How can a binder cover a surface that is partly oily, partly bare backbone and edged with charges? That is the problem posed by this site on cytochrome c-555 from Prosthecochloris aestuarii, where alanines and glycines lie among larger nonpolar side chains, lysines and acids.

The target sequence is: AVTKADVEQYDLANGKTVYDANCASCHAAGIMGAPKTGTARKWNSRLPQGLATMIEKSVAGYEGEYRGSKTFMPAKGGNPDLTDKQVGDAVAYMVNEVL

The starting design, a 94-residue minibinder, is: SRKERRKELIKEQAKDAIDYYEKQIKETKDEKLRRRFEIYADFFKKYGKELSPEVVIEYFKKLDKNPKLKGKALTEAKIPLKVILEGLEYLRKQ

Folding the sequences together gives this model.
Amino acid sequence: AVTKADVEQYDLANGKTVYDANCASCHAAGIMGAPKTGTARKWNSRLPQGLATMIEKSVAGYEGEYRGSKTFMPAKGGNPDLTDKQVGDAVAYMVNEVL
Amino acid sequence: SRKERRKELIKEQAKDAIDYYEKQIKETKDEKLRRRFEIYADFFKKYGKELSPEVVIEYFKKLDKNPKLKGKALTEAKIPLKVILEGLEYLRKQ
């Protein structure tokens, strides 16, 4: 399980900045199957894999499925200029919003 | 019906995206980011209820004609919308 202690290892203020500029276009409203920020129900199936795994998948990009529908998450939210640290902070920020 | 429920979800998502970016416009102290949030709010106001790769491409043409948006600033503003375009193309093929 993911805990507050896990997310607090990241810079959550920086995570929010990165999120607002890069990730929110899909995650703020849950567009194209992206789990909506702040909606625990949309994140519950993903949390068991752990924070490190979620970050790894966000850095690398992935194609998946949620409740029978295909989903798409590009590497680093589609911004190749982001560092792994920036992506990690943003993922931790989003996870913290549902803990 | 399932089709009617999807239409209502899409309308709600468009409203949520607009509300989110309008909040960021009011709260951010970074003028460059504010300009980007204004672009995204405008995009979702115009096209959020019927997203398609084609409307993103049409919106890119509008951005290309904006004399105040050039170079790196133009490229950076397009990135989140390009993600939407690419995601919509991917889902269309499924």

All structures and effects on binding described here are computed predictions, not measurements. Each design is made from, and compared with, the best one so far, called the reference.

## D16V/R36L

In binder helix 1, D16 touches target A29 and forms a salt bridge with K36, while R36 in binder helix 2 hydrogen-bonds to the backbone of target A21. Is D16V/R36L better, worse or the same for binding?

About the same, by prediction, so the reference stays. V16 still touches A29 but has no salt bridge, and L36 makes no lasting contact. Neither polar link seems essential, perhaps because water competes for such groups.

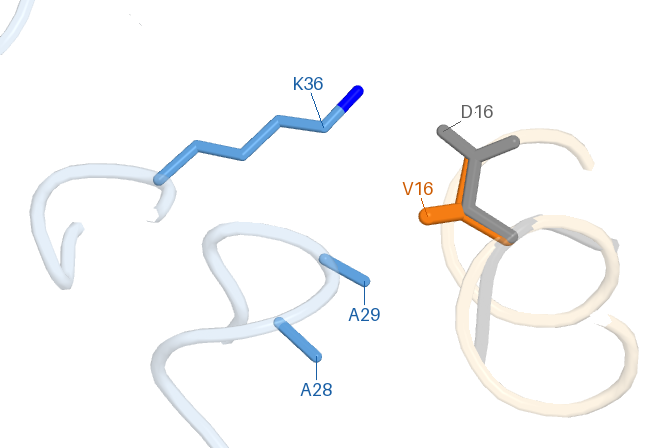
D16V beside target A28, A29 and K36, with the old side chain gray, the new one orange and target residues blue. These views use one predicted model apiece and draw its polar contacts as dashes; a bond that most other predictions lack is treated as absent in the text.

## P80H/G87L

In binder helix 4, P80 grazes target A21 and S25, and G87 grazes target M32 and F72. Does P80H/G87L bind more tightly or more loosely?

Far more loosely, the prediction says, and both mutations are dropped. H80 hydrogen-bonds to target A21 and N22, and L87 rests against M32 and F72, but binder Q13, I79 and V83 lose packing. The added bulk may prop the surfaces apart, though either mutation could be responsible.

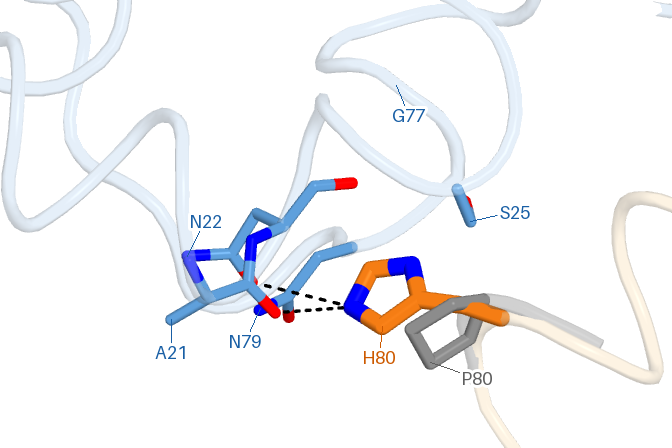
P80H with target A21, N22, S25, G77 and N79.

## R36I/Y90F

Binder R36 bonds to the backbone of target A21. Y90, in helix 4, lies against target E63 and F72 and hydrogen-bonds to E63. How does R36I/Y90F alter the interaction?

The predicted interaction is diminished, so the reference stands. I36 has no steady partner, while F90 touches target E63, K70 and F72. Losing the hydrogen bonds may cost more than the new packing returns, but the two mutations cannot be judged separately here.

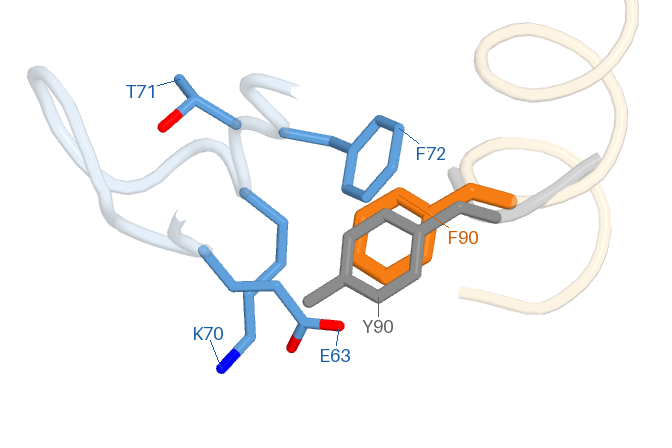
Y90F with target E63, K70, T71 and F72.

## Q13E

Q13, in binder helix 1, rests on target A29 and hydrogen-bonds to the backbone of G30. Which tag fits Q13E: better, worse or tie?

A predicted tie, and Q13 stays. E13 only brushes target A29, G30 and I31, plausibly because a charged glutamate cannot donate a hydrogen bond to a backbone carbonyl. The contacts do not explain why this costs so little.

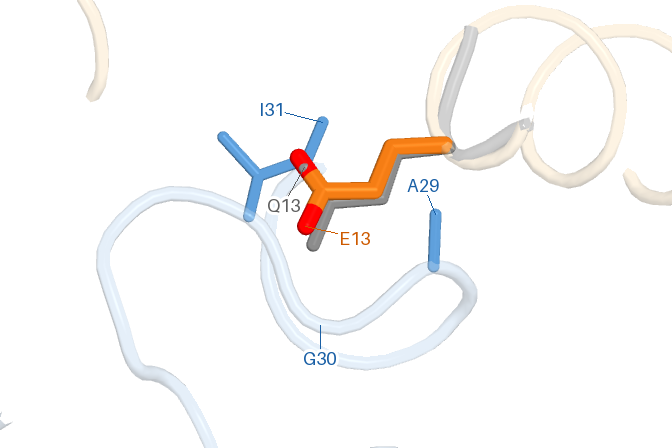
Q13E beside target A29, G30 and I31.

## P80W

Binder P80 only just reaches target A21 and S25. Could P80W give the binder a tighter hold?

No, the modelled hold is looser, and proline is kept. W80 packs against S25 and hydrogen-bonds to it, but binder I79 loses target N79 and binder I84 loses target M32. As with histidine, a large ring here seems to gain local contacts at its neighbors' expense.

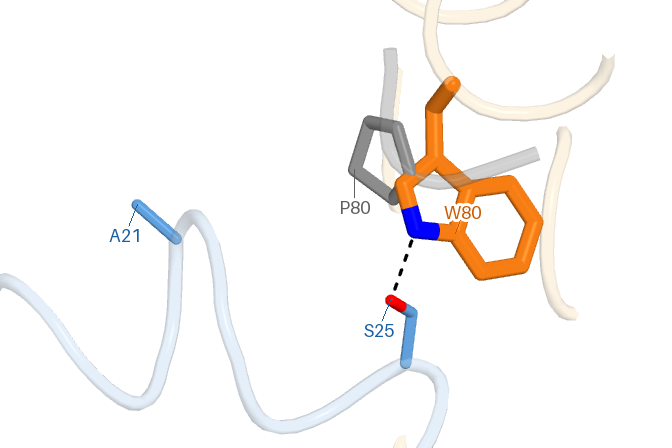
P80W with target A21 and S25.

## Y90E

Binder Y90 touches target F72 and E63, with a hydrogen bond to the latter. Is Y90E better than the reference, worse or the same?

Better, as computed, and it becomes the reference. E90 keeps the contact with F72 and gives up E63. Elsewhere, binder Y21 gains target A24, while binder V83 leaves target G78 and R36 loses its backbone bond. Binder R6 and E76 also approach like charges, target R67 and D81. These contacts offer no clear reason for the gain.

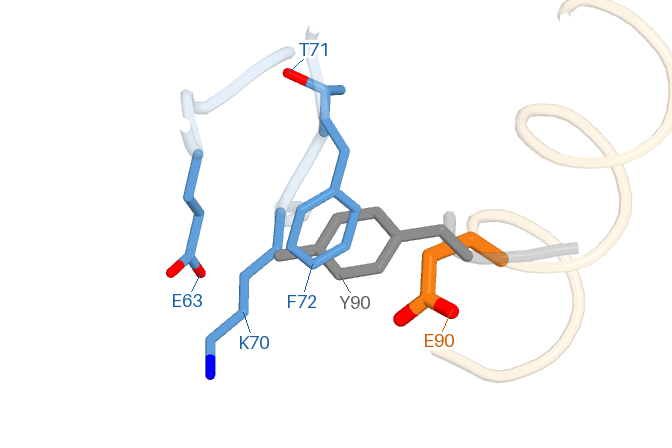
Y90E with target E63, K70, T71 and F72.

## I79E/V83I/E90R

Along binder helix 4, I79 meets target N79, V83 meets target P74, and E90 meets target F72. Does I79E/V83I/E90R bind more tightly or more loosely than the reference?

It is predicted to bind far more loosely and is set aside. E79 merely skims target G78, I83 presses on P74, G77 and G78, and R90 touches F72 and forms a salt bridge with E63. Lost packing at 79 or crowding at 83 may outweigh that bridge, though no single mutation can be blamed.

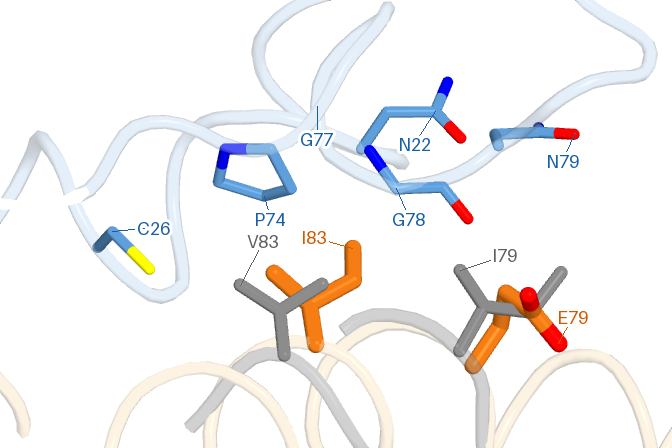
V83I and I79E with target P74, G77, G78 and N79.

## E90F

Binder E90 leans on target F72. How does E90F alone change the interaction?

The computed interaction is diminished, so the reference keeps glutamate. F90 lies against target K70 and T71 instead of F72, and binder Q24 loses a hydrogen bond to target K16. One possible reason is that the ring fails to settle against F72 in this setting.

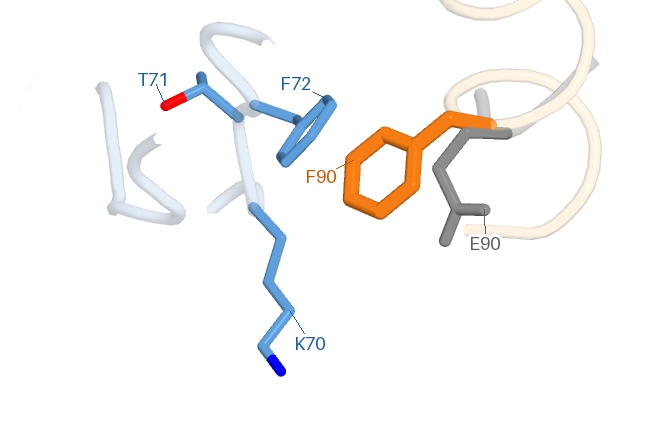
E90F beside target K70, T71 and F72.

## V83A/E90F

Binder V83 sits against target P74, and binder E90 against target F72. Should V83A/E90F be tagged better, worse or tie?

Better, by prediction, and both mutations enter the reference. A83 only lightly touches the target, F90 packs against target E63 and F72, and target S25 gains a hydrogen bond from the backbone of binder P80 and packing from I84. Since E90F alone is worse, the difference belongs to V83A. A smaller side chain probably lets helix 4 settle closer to the glycine-rich target loop.

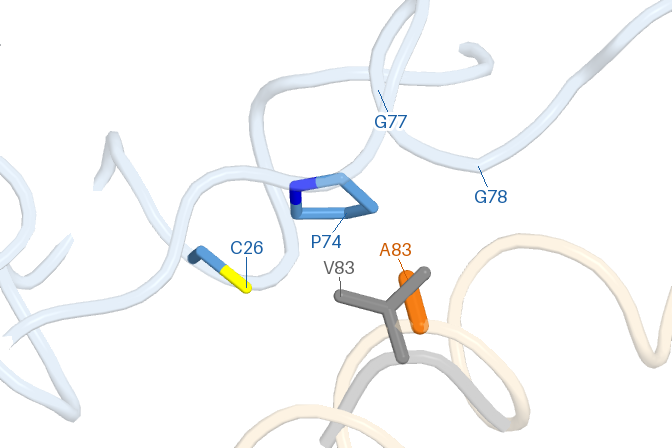
V83A with target C26, P74, G77 and G78.

## Q13I/Y21F

In binder helix 1, Q13 now touches target A29 and I31 and bonds to the G30 backbone. Binder Y21 touches target A24 and S25 and bonds to the S25 backbone. Could Q13I/Y21F tighten the hold?

No, the predicted hold is far looser, and neither mutation is kept. I13 retains only A29, F21 only A24, and binder P80 loses its bond to S25. Neither new side chain can hydrogen-bond to backbone, which likely matters. The earlier Q13E tie casts suspicion on Y21F, but no design isolates it.

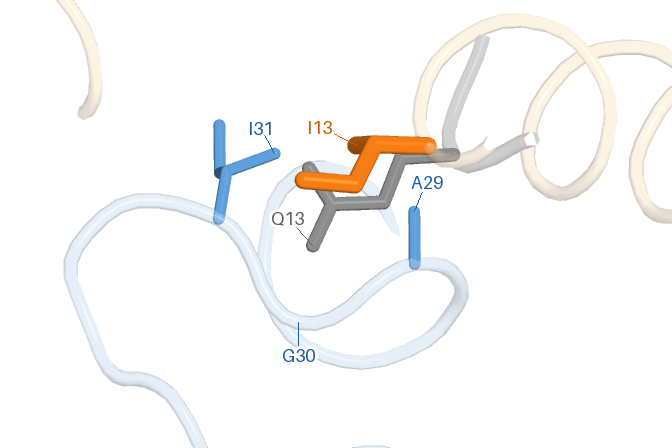
Q13I beside target A29, G30 and I31.

## F44W/G87V

F44, in binder helix 2, covers target I31, while binder G87 scarcely reaches target M32 and F72. Is F44W/G87V better, worse or the same?

The same, near enough, in the prediction, so the reference is unchanged. W44 still covers I31 and V87 meets target M32 and P74, but binder D16, Y21 and P80 lose contacts. Gains and losses may simply cancel.

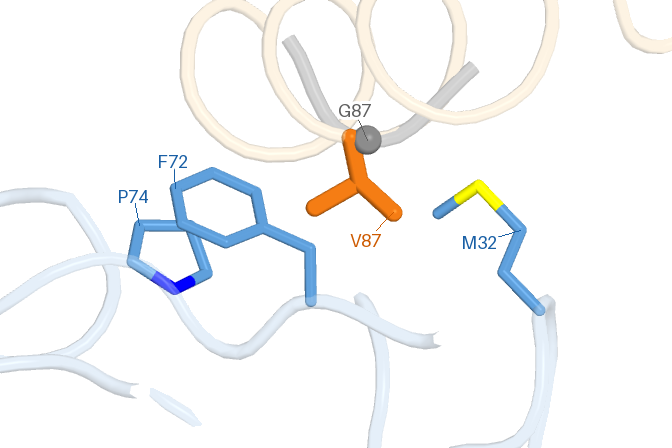
G87V with target M32, F72 and P74.

## D16E

Binder D16 touches target A29 and pairs with target K36. Does D16E bind more tightly or more loosely?

Neither; it is expected to bind about as well, and D16 stays. E16 keeps both the packing and the salt bridge, presumably because the flexible lysine accommodates a longer acid.

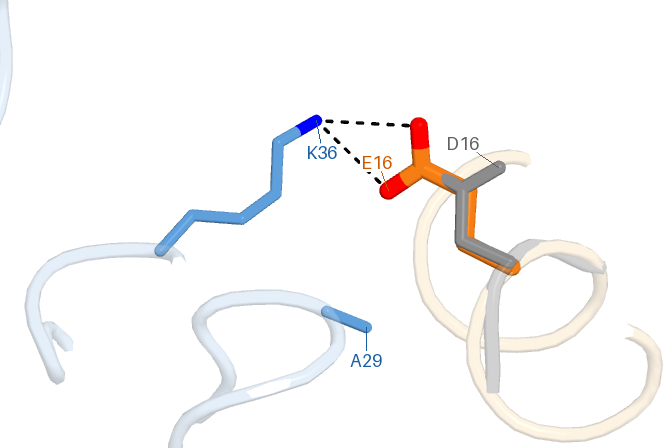
D16E with target A29 and K36.

## A17S/Y20F/E76D

In binder helix 1, A17 brushes target A29, and Y20 lies on target Y19, A24 and A28 while hydrogen-bonding to D20. E76, in binder helix 4, has no steady contact. How does A17S/Y20F/E76D alter the interaction?

The predicted interaction is slightly enhanced, and this becomes the reference. S17 still only brushes A29. F20 keeps the ring's packing and now rests against target D20, while D76 sits near the like-charged target D81. Binder L91 loses target K70. The ring at 20 seems to matter more than its hydroxyl, but the small gain cannot be assigned to one mutation.

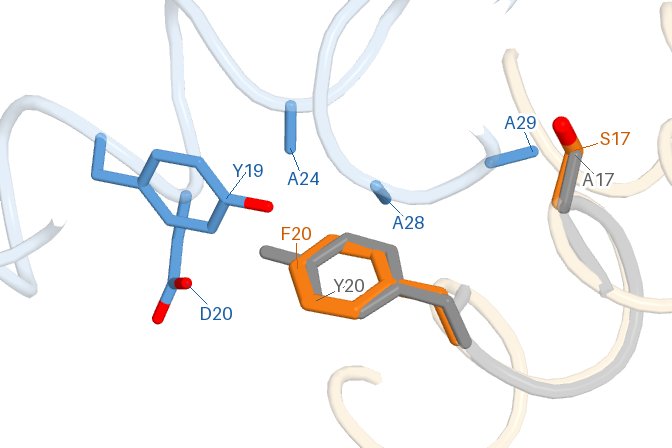
Y20F and A17S with target Y19, D20, A24, A28 and A29.

## Q24R

Q24, in binder helix 1, makes only glancing contact with target K16 and D20. Does Q24R rate as better, worse or a tie?

A computed tie, so Q24 stays. R24 forms a salt bridge with D20 but also approaches the positive K16, and binder P80 loses its bond to target S25. These costs probably offset the attraction.

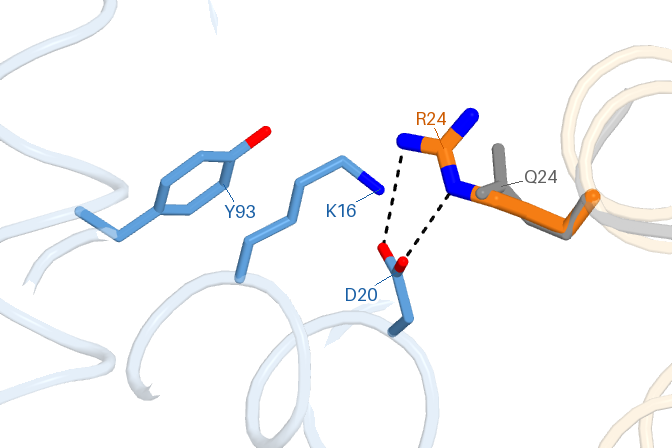
Q24R with target K16, D20 and Y93.

## What does this target want from a binder?

The best design overall carries A17S/Y20F/E76D/V83A/Y90F and is predicted to bind far better than the start, with a confidently modelled interface.

Its sequence is: SRKERRKELIKEQAKDSIDFYEKQIKETKDEKLRRRFEIYADFFKKYGKELSPEVVIEYFKKLDKNPKLKGKALTDAKIPLKAILEGLEFLRKQ

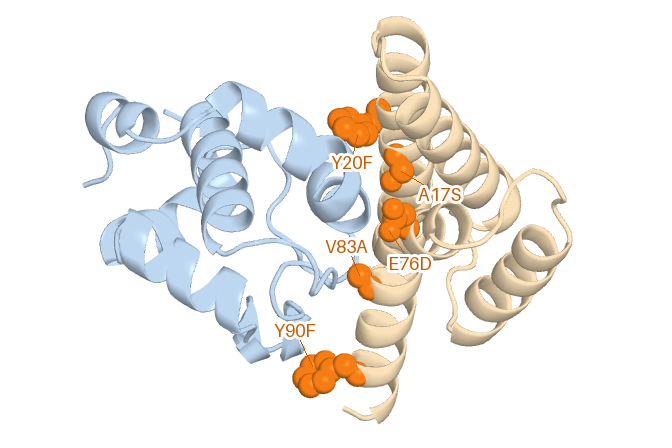
The final complex, with the target pale blue, the binder pale orange and side chains that differ from the start as orange spheres.

The predictions favor a nonpolar center supported by hydrogen bonds to target backbone. Binder F44, I84, L88 and L91 cover target I31 and M32, an aromatic ring at binder 20 lies across target Y19, A24 and A28, and binder I79 rests on target N79. Binder Q13 and Y21 supply backbone bonds, and making both nonpolar is strongly disfavored. Either acid serves at binder 16, opposite target K36.

Along helix 4, the predictions favor compact side chains, with proline at 80 and alanine at 83. Position 90 depends on its setting: glutamate beats both aromatics tried when 83 is valine, while phenylalanine does well alongside alanine. They argue against large rings at 80, and against trusting an added salt bridge or extra bulk when it displaces existing contacts.